# Editing a nanobody against a DUF3841 protein

The target is a DUF3841 domain-containing protein from Bacillota.

Target sequence: MGSNRSGSEQSGNEKNRNEKVTLWTRQPVSSLEQIKKDGVYRTKKQYIEEYFEDIAPYFLNLYSWFTEQASKIVPKPDGVEFPVWCSISEEYMLRPIEGTVVYVLEVKENEIVYFDSFKWDLVLNHLYIPKDEEDLKQYQEELEQKGFKDSFSFIEGKYAAAYPWERKRVMDSWVRIFEIDEWHPMKVQANIWEIREEQIREVIPYQP

Starting nanobody, numbered sequentially: EVQLVESGGGLVQAGGSLRLSCVASGIIIEYRPIAWYRQPPGNERDWVATIFRGLTSYADSVKGRFTVSRDNAKNTLYLQMNSLEPEDTATYYCWDIMRDIWGQGTLVTVSS

Predicted structure:
């Protein structure tokens, strides 16, 4: 649900580029200093590398893919390389943990790219995103007939070169993350390109 | 509901081996990046290892001694700990990185 928010609210079906919605995002505590110094926080490659260590290249590639696709919907500022992802409800926000804070933000709705985070989990696993349950069943049958468990092998490894049409079909399906079938706050997340100081309404600290 | 439950901790002498398990419910563990962390008594949690699909990563302090693996049929992650040292004494946790879900932990004590 992209239009109903705590605080001030207007209907999302009658979008106004100046309408604001409330978002929640957990970020490193060091982001506070960056905002004070620069007036803005952006996700750095370094944060992703520190978070994932040796497996970071896998995630960097997919996060870059997400950034490229989402920028076609809402243009990103020059120099932004990675997303800032937010919850659309307080109930389903990530809670503060040691070394982090949660920002409560008011953001103009025309700056947001909404996506289905459950479909994003499929992208993270190099899996096909079906149009519906029937498409899923048909796709699974096709994979079984070809002798594959899932579509992961078409993206990574030796089969990527051998099955270029299957690879293309899988990757083409990934833009469906931006097709929201159900506006449930557990499924829908919001992408923004940066956190600007004027957007911050509250900073929720970690309390052990 | 997603739950991670560690087991297999106990008392072991230095130089010994121990295998920890992390059993998942409510998720398919193969599809989640899962990390092992440990918390030595009176200290902060330290990263140990991460596994996602066929990708693994290890902290320098455990490379060559610890191996993370997964049994998809049992929806279970393992941490095989060999050549244990007293400094490996800690409570060991598994952590679903993307959903921020921690297990309850299992205590490993390595005696000299």
């Amino acid at each position: 649900m992209g239009s109903n928010r705590s605080g001030s609210e207007q209907s999302g079906n009658e979008k106004n580029r100046n309408e604001k919605v409330t978002l929640w995002t957990r970020q490193p505590v060091s982001s506070l200093e960056q905002i004070k110094k620069d007036g803005v926080y952006r996700t750095k490659k370094q944060y992703i590398e520190e978070y994932f260590e040796d497996i970071a290249p896998y995630f960097l590639n997919l996060y870059s893919w997400f950034t490229e696709q989402a920028s076609k919907i809402v243009p990103k500022p020059d120099g932004v390389e990675f997303p800032v992802w937010c919850s659309i409800s307080e109930e389903y926000m990530l809670r503060p943990i040691e070394g982090t804070v949660v920002y409560v933000l008011e953001v103009k709705e025309n700056e947001i790219v909404y996506f289905d985070s459950f479909k994003w989990d499929l992208v993270l696993n190099h899996l096909y995103i079906p149009k519906d349950e029937e498409d899923l069943k048909q796709y699974q049958e096709e994979l079984e007939q070809k002798g594959f468990k899932d579509s992961f092998s078409f993206i990574e490894g030796k089969y990527a070169a051998a099955y270029p049409w299957e690879r293309k079909r899988v990757m083409d399906s990934w833009v469906r993350i931006f097709e929201i079938d159900e506006w449930h706050p557990m499924k829908v997340q919001a992408n923004i390109w940066e956190i600007r100081e004027e957007q911050i309404r509250e900073v929720i600290p970690y309390q052990p | 509901e997603v739950q991670l439950v560690e087991s297999g901790g106990g008392l072991v002498q230095a130089g010994g081996s121990l295998r920890l398990s992390c059993v998942a419910s409510g998720i398919i563990i193969e599809y989640r990046p899962i990390a092992w962390y440990r918390q030595p008594p009176g200290n902060e949690r330290d990263w140990v290892a991460t596994i996602f699909r066929g990708l693994t990563s290890y902290a320098d302090s455990v490379k060559g001694r610890f191996t993370v693996s997964r049994d998809n049929a049992k929806n279970t992650l393992y941490l095989q700990m060999n050549s244990l040292e007293p400094e490996d004494t800690a409570t060991y946790y598994c952590w679903d990185i993307m959903r921020d879900i921690w297990g309850q932990g299992t205590l490993v004590t390595v005696s000299s």

All structures and outcomes here are computed predictions, untested by experiment.

## Mutant 1

The first edit to the template, the best design so far, is aspartate 100 to glycine in CDR3. Asp100 forms a salt bridge with target Arg26 and rests against target Leu94.

With this edit applied, binding is presumably reduced. Glycine only grazes Arg26, and losing the charge pair probably costs the loop an anchor.

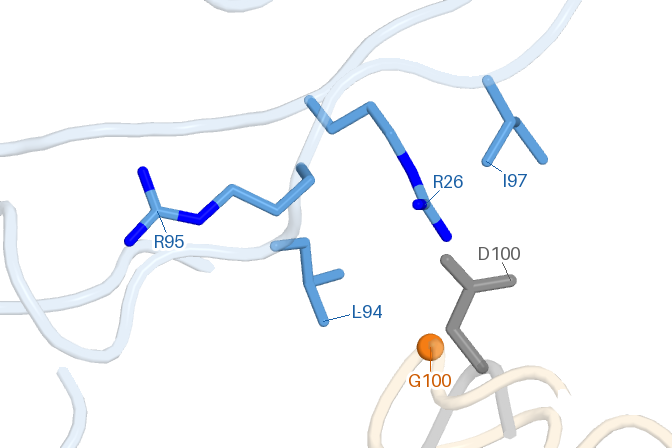
Aspartate 100 to glycine near target Arg26 and Leu94, with the old side chain gray, the new orange and target residues blue. Only one of the repeated predictions is pictured each time, with dashes for its possible hydrogen bonds; the discussion ignores those that don't recur across predictions.

## Mutant 2

The edit is tyrosine 31 to aspartate in CDR1. Tyr31 lies against target Asn125 and Leu127, and its backbone hydrogen-bonds to Asn125.

The predicted effect on affinity is strongly detrimental. No reliable pose emerges, perhaps because a short, charged group cannot replace the ring's packing.

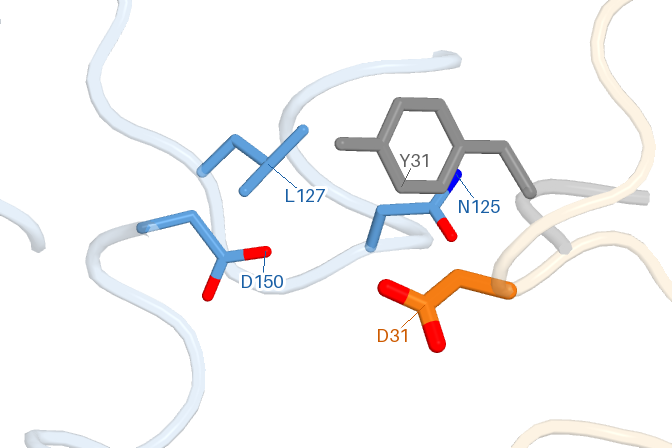
Tyrosine 31 to aspartate, overlaid on the template's pose, near target Asn125 and Leu127.

## Mutant 3

This mutant combines tyrosine 31 to aspartate, arginine 53 to tyrosine and aspartate 100 to asparagine. Tyr31 and Asp100 touch the target as above. In CDR2, Arg53 contacts target Asn125 by a hydrogen bond, Asp150 by a salt bridge and Phe152 by packing.

The complex appears far less stable than the template's, and its geometry is uncertain. Asp31 was damaging alone, so this says little about the other edits.

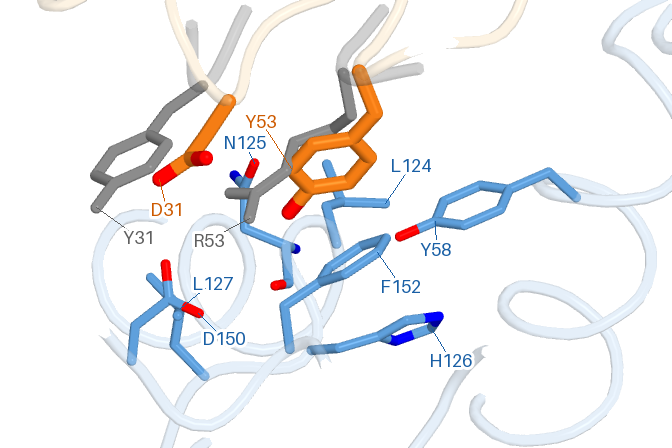
Tyrosine 31 to aspartate and arginine 53 to tyrosine, overlaid on the template's pose, near target Asn125, Asp150 and Phe152.

## Mutant 4

The edits are tyrosine 31 to lysine, serine 57 to arginine and isoleucine 97 to tryptophan. Tyr31 covers target Asn125 and Leu127, while Ser57 in CDR2 hydrogen-bonds to target Asp54. The binder's Ile97, in CDR3, meets target Tyr51 through packing and a backbone hydrogen bond.

These edits are expected to weaken binding greatly. Crowding at 57 or 97 is conceivable, but no dependable pose shows it.

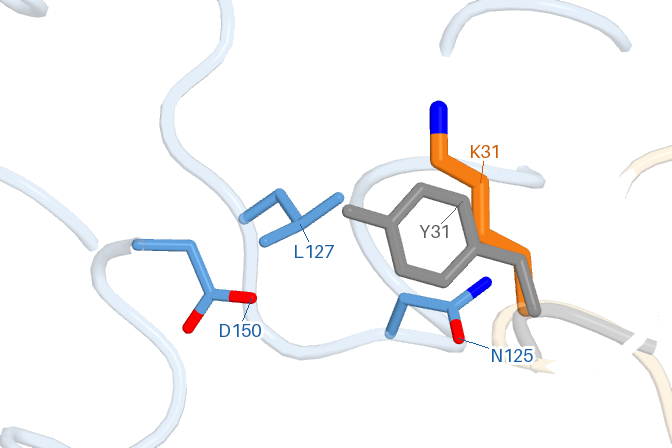
Tyrosine 31 to lysine, overlaid on the template's pose, near target Asn125 and Leu127.

## Mutant 5

Tyrosine 31 to isoleucine replaces the ring lying on target Asn125 and Leu127.

With isoleucine in place, binding is presumably reduced. Both Asn125 contacts survive, but the Leu127 contact disappears. A nonpolar side chain seems to suit this spot better than aspartate, though it probably covers less surface than tyrosine.

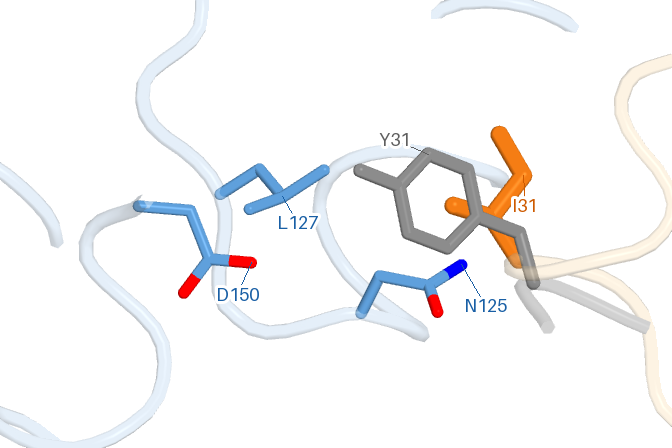
Tyrosine 31 to isoleucine near target Asn125 and Leu127.

## Mutant 6

This mutant carries arginine 53 to histidine, leucine 55 to tryptophan and aspartate 100 to leucine. Arg53 and Asp100 pair with target Asp150 and Arg26, respectively, and Leu55 in CDR2 nestles against target Ile55 and Tyr58.

The predicted effect on affinity is severely detrimental, leaving no trustworthy pose. Removing both charge pairs could contribute, as could tryptophan's bulk.

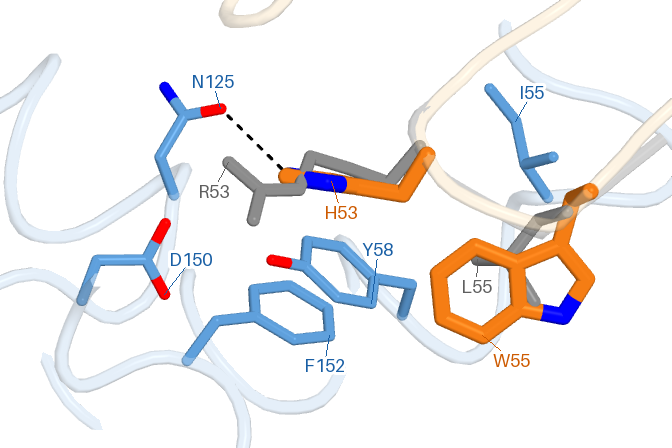
Arginine 53 to histidine and leucine 55 to tryptophan near target Ile55, Tyr58 and Asp150.

## Mutant 7

The edits are leucine 55 to histidine, serine 57 to arginine and arginine 99 to leucine. Leu55 touches target Ile55 and Tyr58, Ser57 bonds to target Asp54, and Arg99 in CDR3 pairs with target Asp121.

The complex appears much less stable than the template's and cannot be placed confidently. Histidine may be too polar or arginine too long, but neither is tested alone.

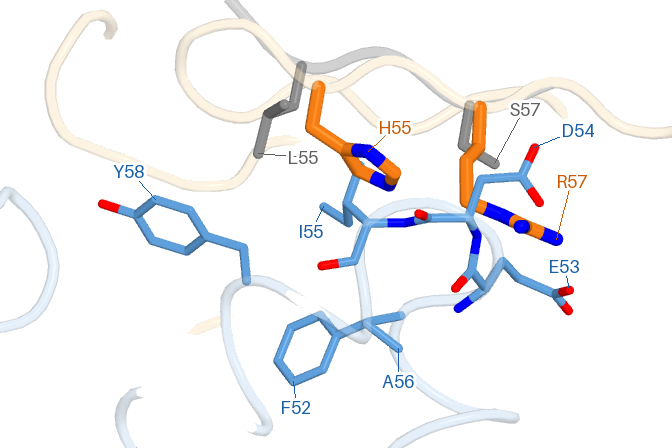
Serine 57 to arginine and leucine 55 to histidine, overlaid on the template's pose, near target Asp54, Ile55 and Tyr58.

## Mutant 8

CDR3 receives isoleucine 97 to lysine, arginine 99 to leucine and aspartate 100 to glycine. The old residues contact target Tyr51, Asp121 and Arg26, respectively.

Together they are expected to improve binding, and this mutant becomes the template. Lys97 keeps the Tyr51 contacts and adds a hydrogen bond to that residue's backbone, packing on target Phe52 and a salt bridge with target Glu53. Lysine's hydrocarbon stem suits aromatic neighbors, and its charged tip suits the acid.

Leu99's backbone bonds to target Arg26, and binder Trp95 bonds to target Tyr51, while binder Tyr31 loses target Leu127. The gains apparently outweigh the lost salt bridges at 99 and 100. Credit belongs to the combination, especially as Gly100 was unfavorable alone.

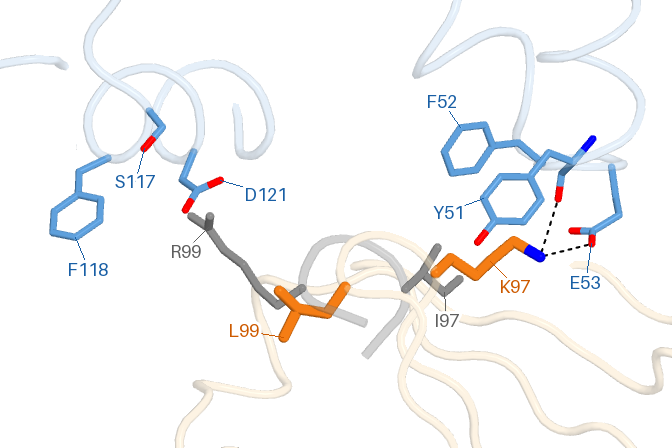
Isoleucine 97 to lysine and arginine 99 to leucine near target Tyr51, Phe52, Glu53 and Asp121.

## Mutant 9

Arginine 53 to glutamine alters the residue contacting target Asn125, Asp150 and Phe152.

With this edit applied, binding is presumably much reduced. Glutamine still bonds to Asn125 and touches Phe152, but being neutral, it forms no salt bridge with Asp150. That charge pair is probably important.

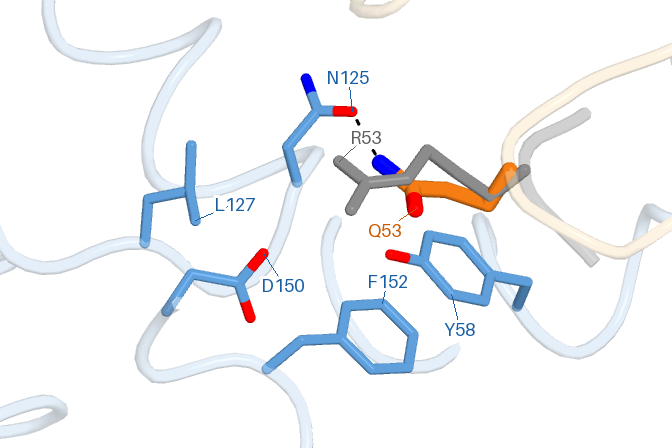
Arginine 53 to glutamine near target Asn125, Asp150 and Phe152.

## Mutant 10

The edits are proline 33 to isoleucine, phenylalanine 52 to tyrosine and leucine 99 to phenylalanine. Pro33 in CDR1 rests on target Phe59, and the binder's Phe52 in CDR2 sits among target Tyr58, Phe59 and Asn125. Leu99 bonds to target Arg26 through its backbone.

The predicted effect on affinity is strongly detrimental. No credible pose remains, possibly because the aromatic patch has little room for larger side chains.

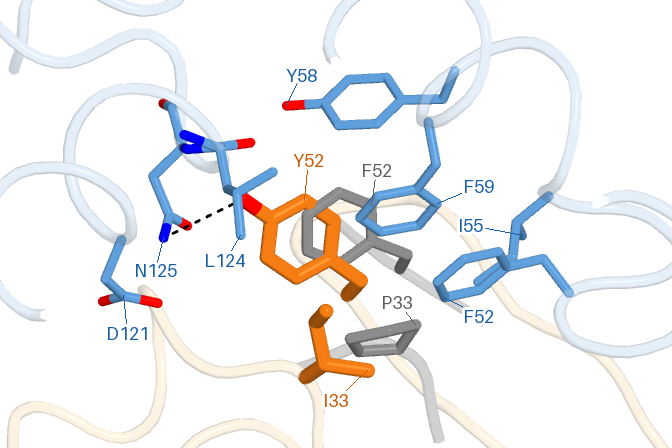
Phenylalanine 52 to tyrosine and proline 33 to isoleucine near target Tyr58, Phe59 and Asn125.

## Mutant 11

CDR2 takes phenylalanine 52 to tyrosine, arginine 53 to glutamate and tyrosine 58 to valine. The first two old residues flank target Asn125, with Arg53 pairing with target Asp150. The binder's Tyr58 only brushes target Asp54.

The complex appears far less stable than the template's, with no reliable pose. Glutamate could repel Asp150, though the other edits may contribute.

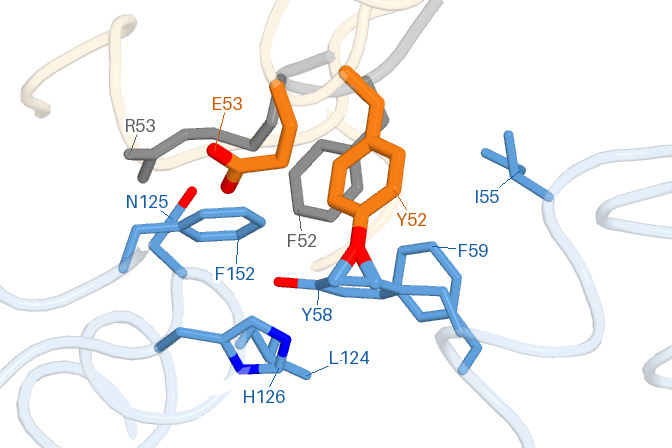
Phenylalanine 52 to tyrosine and arginine 53 to glutamate near target Tyr58, Asn125 and Phe152.

## Mutant 12

Arginine 53 to phenylalanine places a ring where arginine meets target Asn125, Asp150 and Phe152.

This is expected to weaken binding sharply, and the pose becomes uncertain. Phenylalanine offers neither charge nor side-chain hydrogen bonds. Every replacement tried here removes a dependable positive charge, the likely common problem.

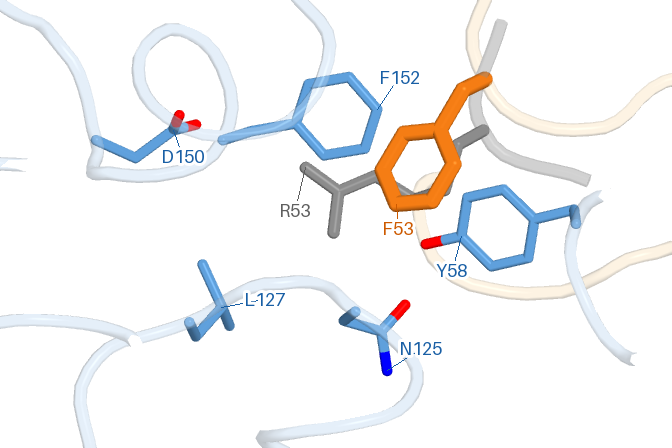
Arginine 53 to phenylalanine near target Asn125, Asp150 and Phe152.

## Mutant 13

Tyrosine 58 to phenylalanine removes a hydroxyl from a binder residue that skims target Asp54.

With this edit applied, binding is presumably maintained, and the template stays. Contact remains marginal, so the hydroxyl probably contributes little.

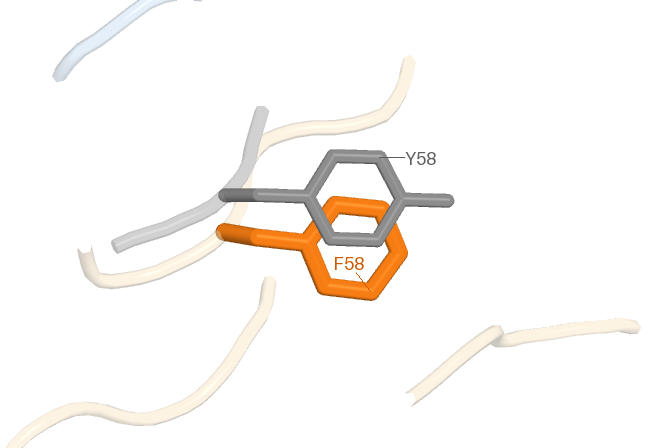
Tyrosine 58 to phenylalanine, with no target residue close enough to draw.

## Mutant 14

The edit is methionine 98 to phenylalanine in CDR3. Met98 leans on target Phe52.

The predicted effect on affinity is beneficial, and this becomes the template. Phe98 packs against target Phe59 and Leu124 instead. A broad, rigid ring probably fills this hydrophobic patch better than flexible methionine.

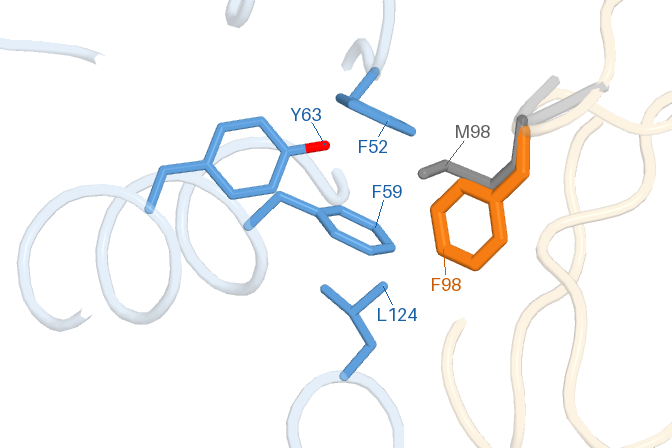
Methionine 98 to phenylalanine near target Phe52, Phe59 and Leu124.

## Mutant 15

This mutant combines threonine 50 to leucine, serine 57 to glycine and phenylalanine 98 to serine. In this template, Thr50 in CDR2 hydrogen-bonds to target Glu53, Ser57 bonds to target Asp54, and Phe98 contacts target Phe59 and Leu124.

The complex appears less stable than the template's. Leu50 packs against target Phe52 and Ile55, and binder Tyr58 gains a backbone bond to Asp54. Gly57 and Ser98 make only glancing contact, and binder Trp95 loses its bond to target Tyr51. Vacating the hydrophobic patch at 98 is a plausible cause.

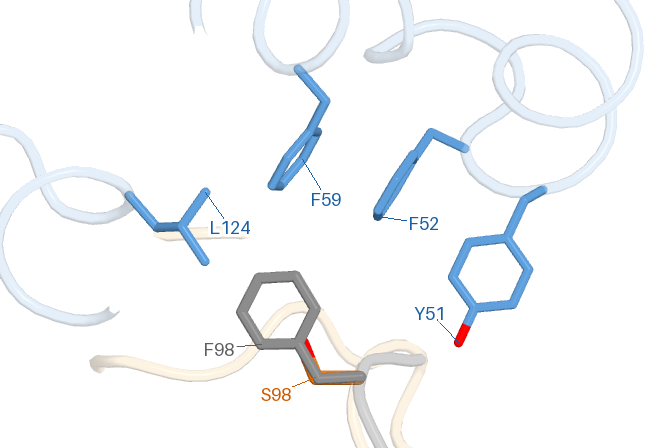
Phenylalanine 98 to serine near target Tyr51, Phe59 and Leu124.

## Mutant 16

Serine 57 to glycine now comes alone, removing the side chain that hydrogen-bonds to target Asp54.

The edit is expected to improve binding and is carried forward. Glycine itself makes little contact, but binder Tyr58 bonds to Asp54 through its backbone, and binder Thr50 packs on target Ile55. Removing the side chain may let CDR2 settle closer. The previous mutant's decline therefore probably came from its other edits.

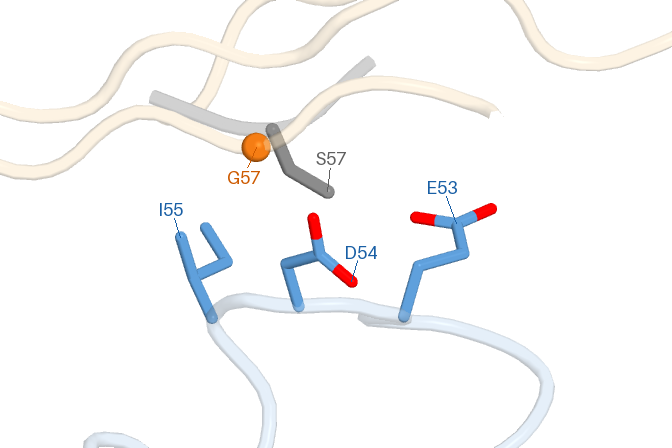
Serine 57 to glycine near target Glu53, Asp54 and Ile55.

## Mutant 17

The edits are proline 33 to arginine, phenylalanine 52 to glutamine and glycine 57 to arginine. Pro33 and the binder's Phe52 both rest on target Phe59, while Gly57 grazes target Asp54 and Ile55.

With these applied, binding is presumably greatly reduced, and no convincing pose emerges. Polar groups may suit the aromatic patch poorly, and arginine may crowd position 57.

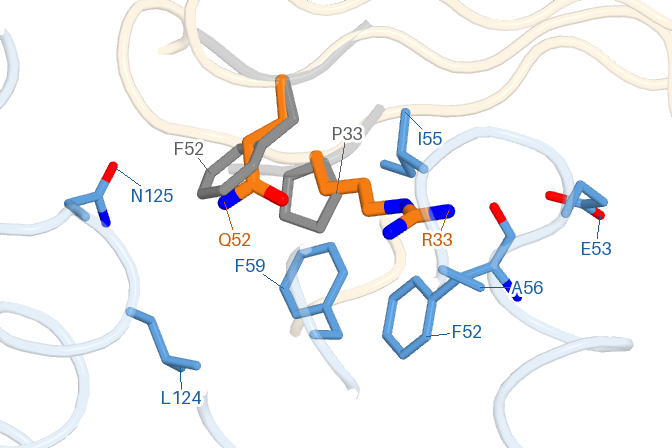
Phenylalanine 52 to glutamine and proline 33 to arginine, overlaid on the template's pose, near target Phe52, Phe59 and Asn125.

## What the predictions favor

The best design is mutant 16, predicted to bind far better than the start, with a confidently modelled interface. It carries serine 57 to glycine, isoleucine 97 to lysine, methionine 98 to phenylalanine, arginine 99 to leucine and aspartate 100 to glycine.

Final sequence: EVQLVESGGGLVQAGGSLRLSCVASGIIIEYRPIAWYRQPPGNERDWVATIFRGLTGYADSVKGRFTVSRDNAKNTLYLQMNSLEPEDTATYYCWDKFLGIWGQGTLVTVSS

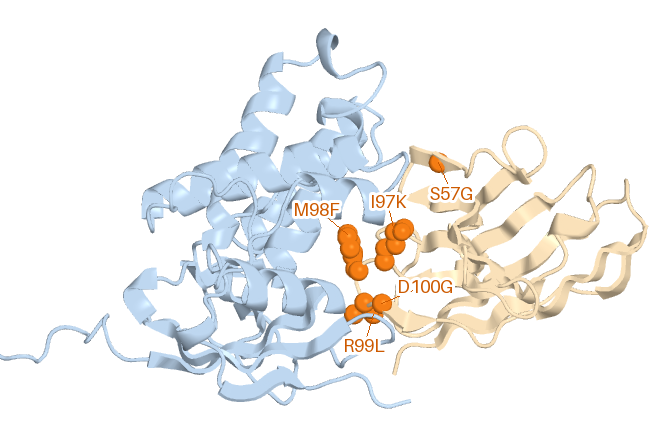
The final complex, target pale blue and binder pale orange, with side chains that differ from the start as orange spheres.

The predictions favor a positive charge at binder position 53, where arginine reaches target Asp150, and tyrosine at 31 against target Asn125. They favor an aromatic ring at 98 against target Phe59 and Leu124, and glycine at 57 beside target Asp54. Lysine at 97 complements target Tyr51, Phe52 and Glu53, although its benefit is seen only together with binder Leu99 and Gly100.

The binder's Pro33, Phe52 and Leu55 cover the nonpolar surface of target Ile55, Tyr58 and Phe59. They seem worth keeping, though they were only changed in combinations. The predictions argue against neutralizing position 53 or putting aspartate at 31 and, more tentatively, against a bulky residue at 57 or a small polar one at 98.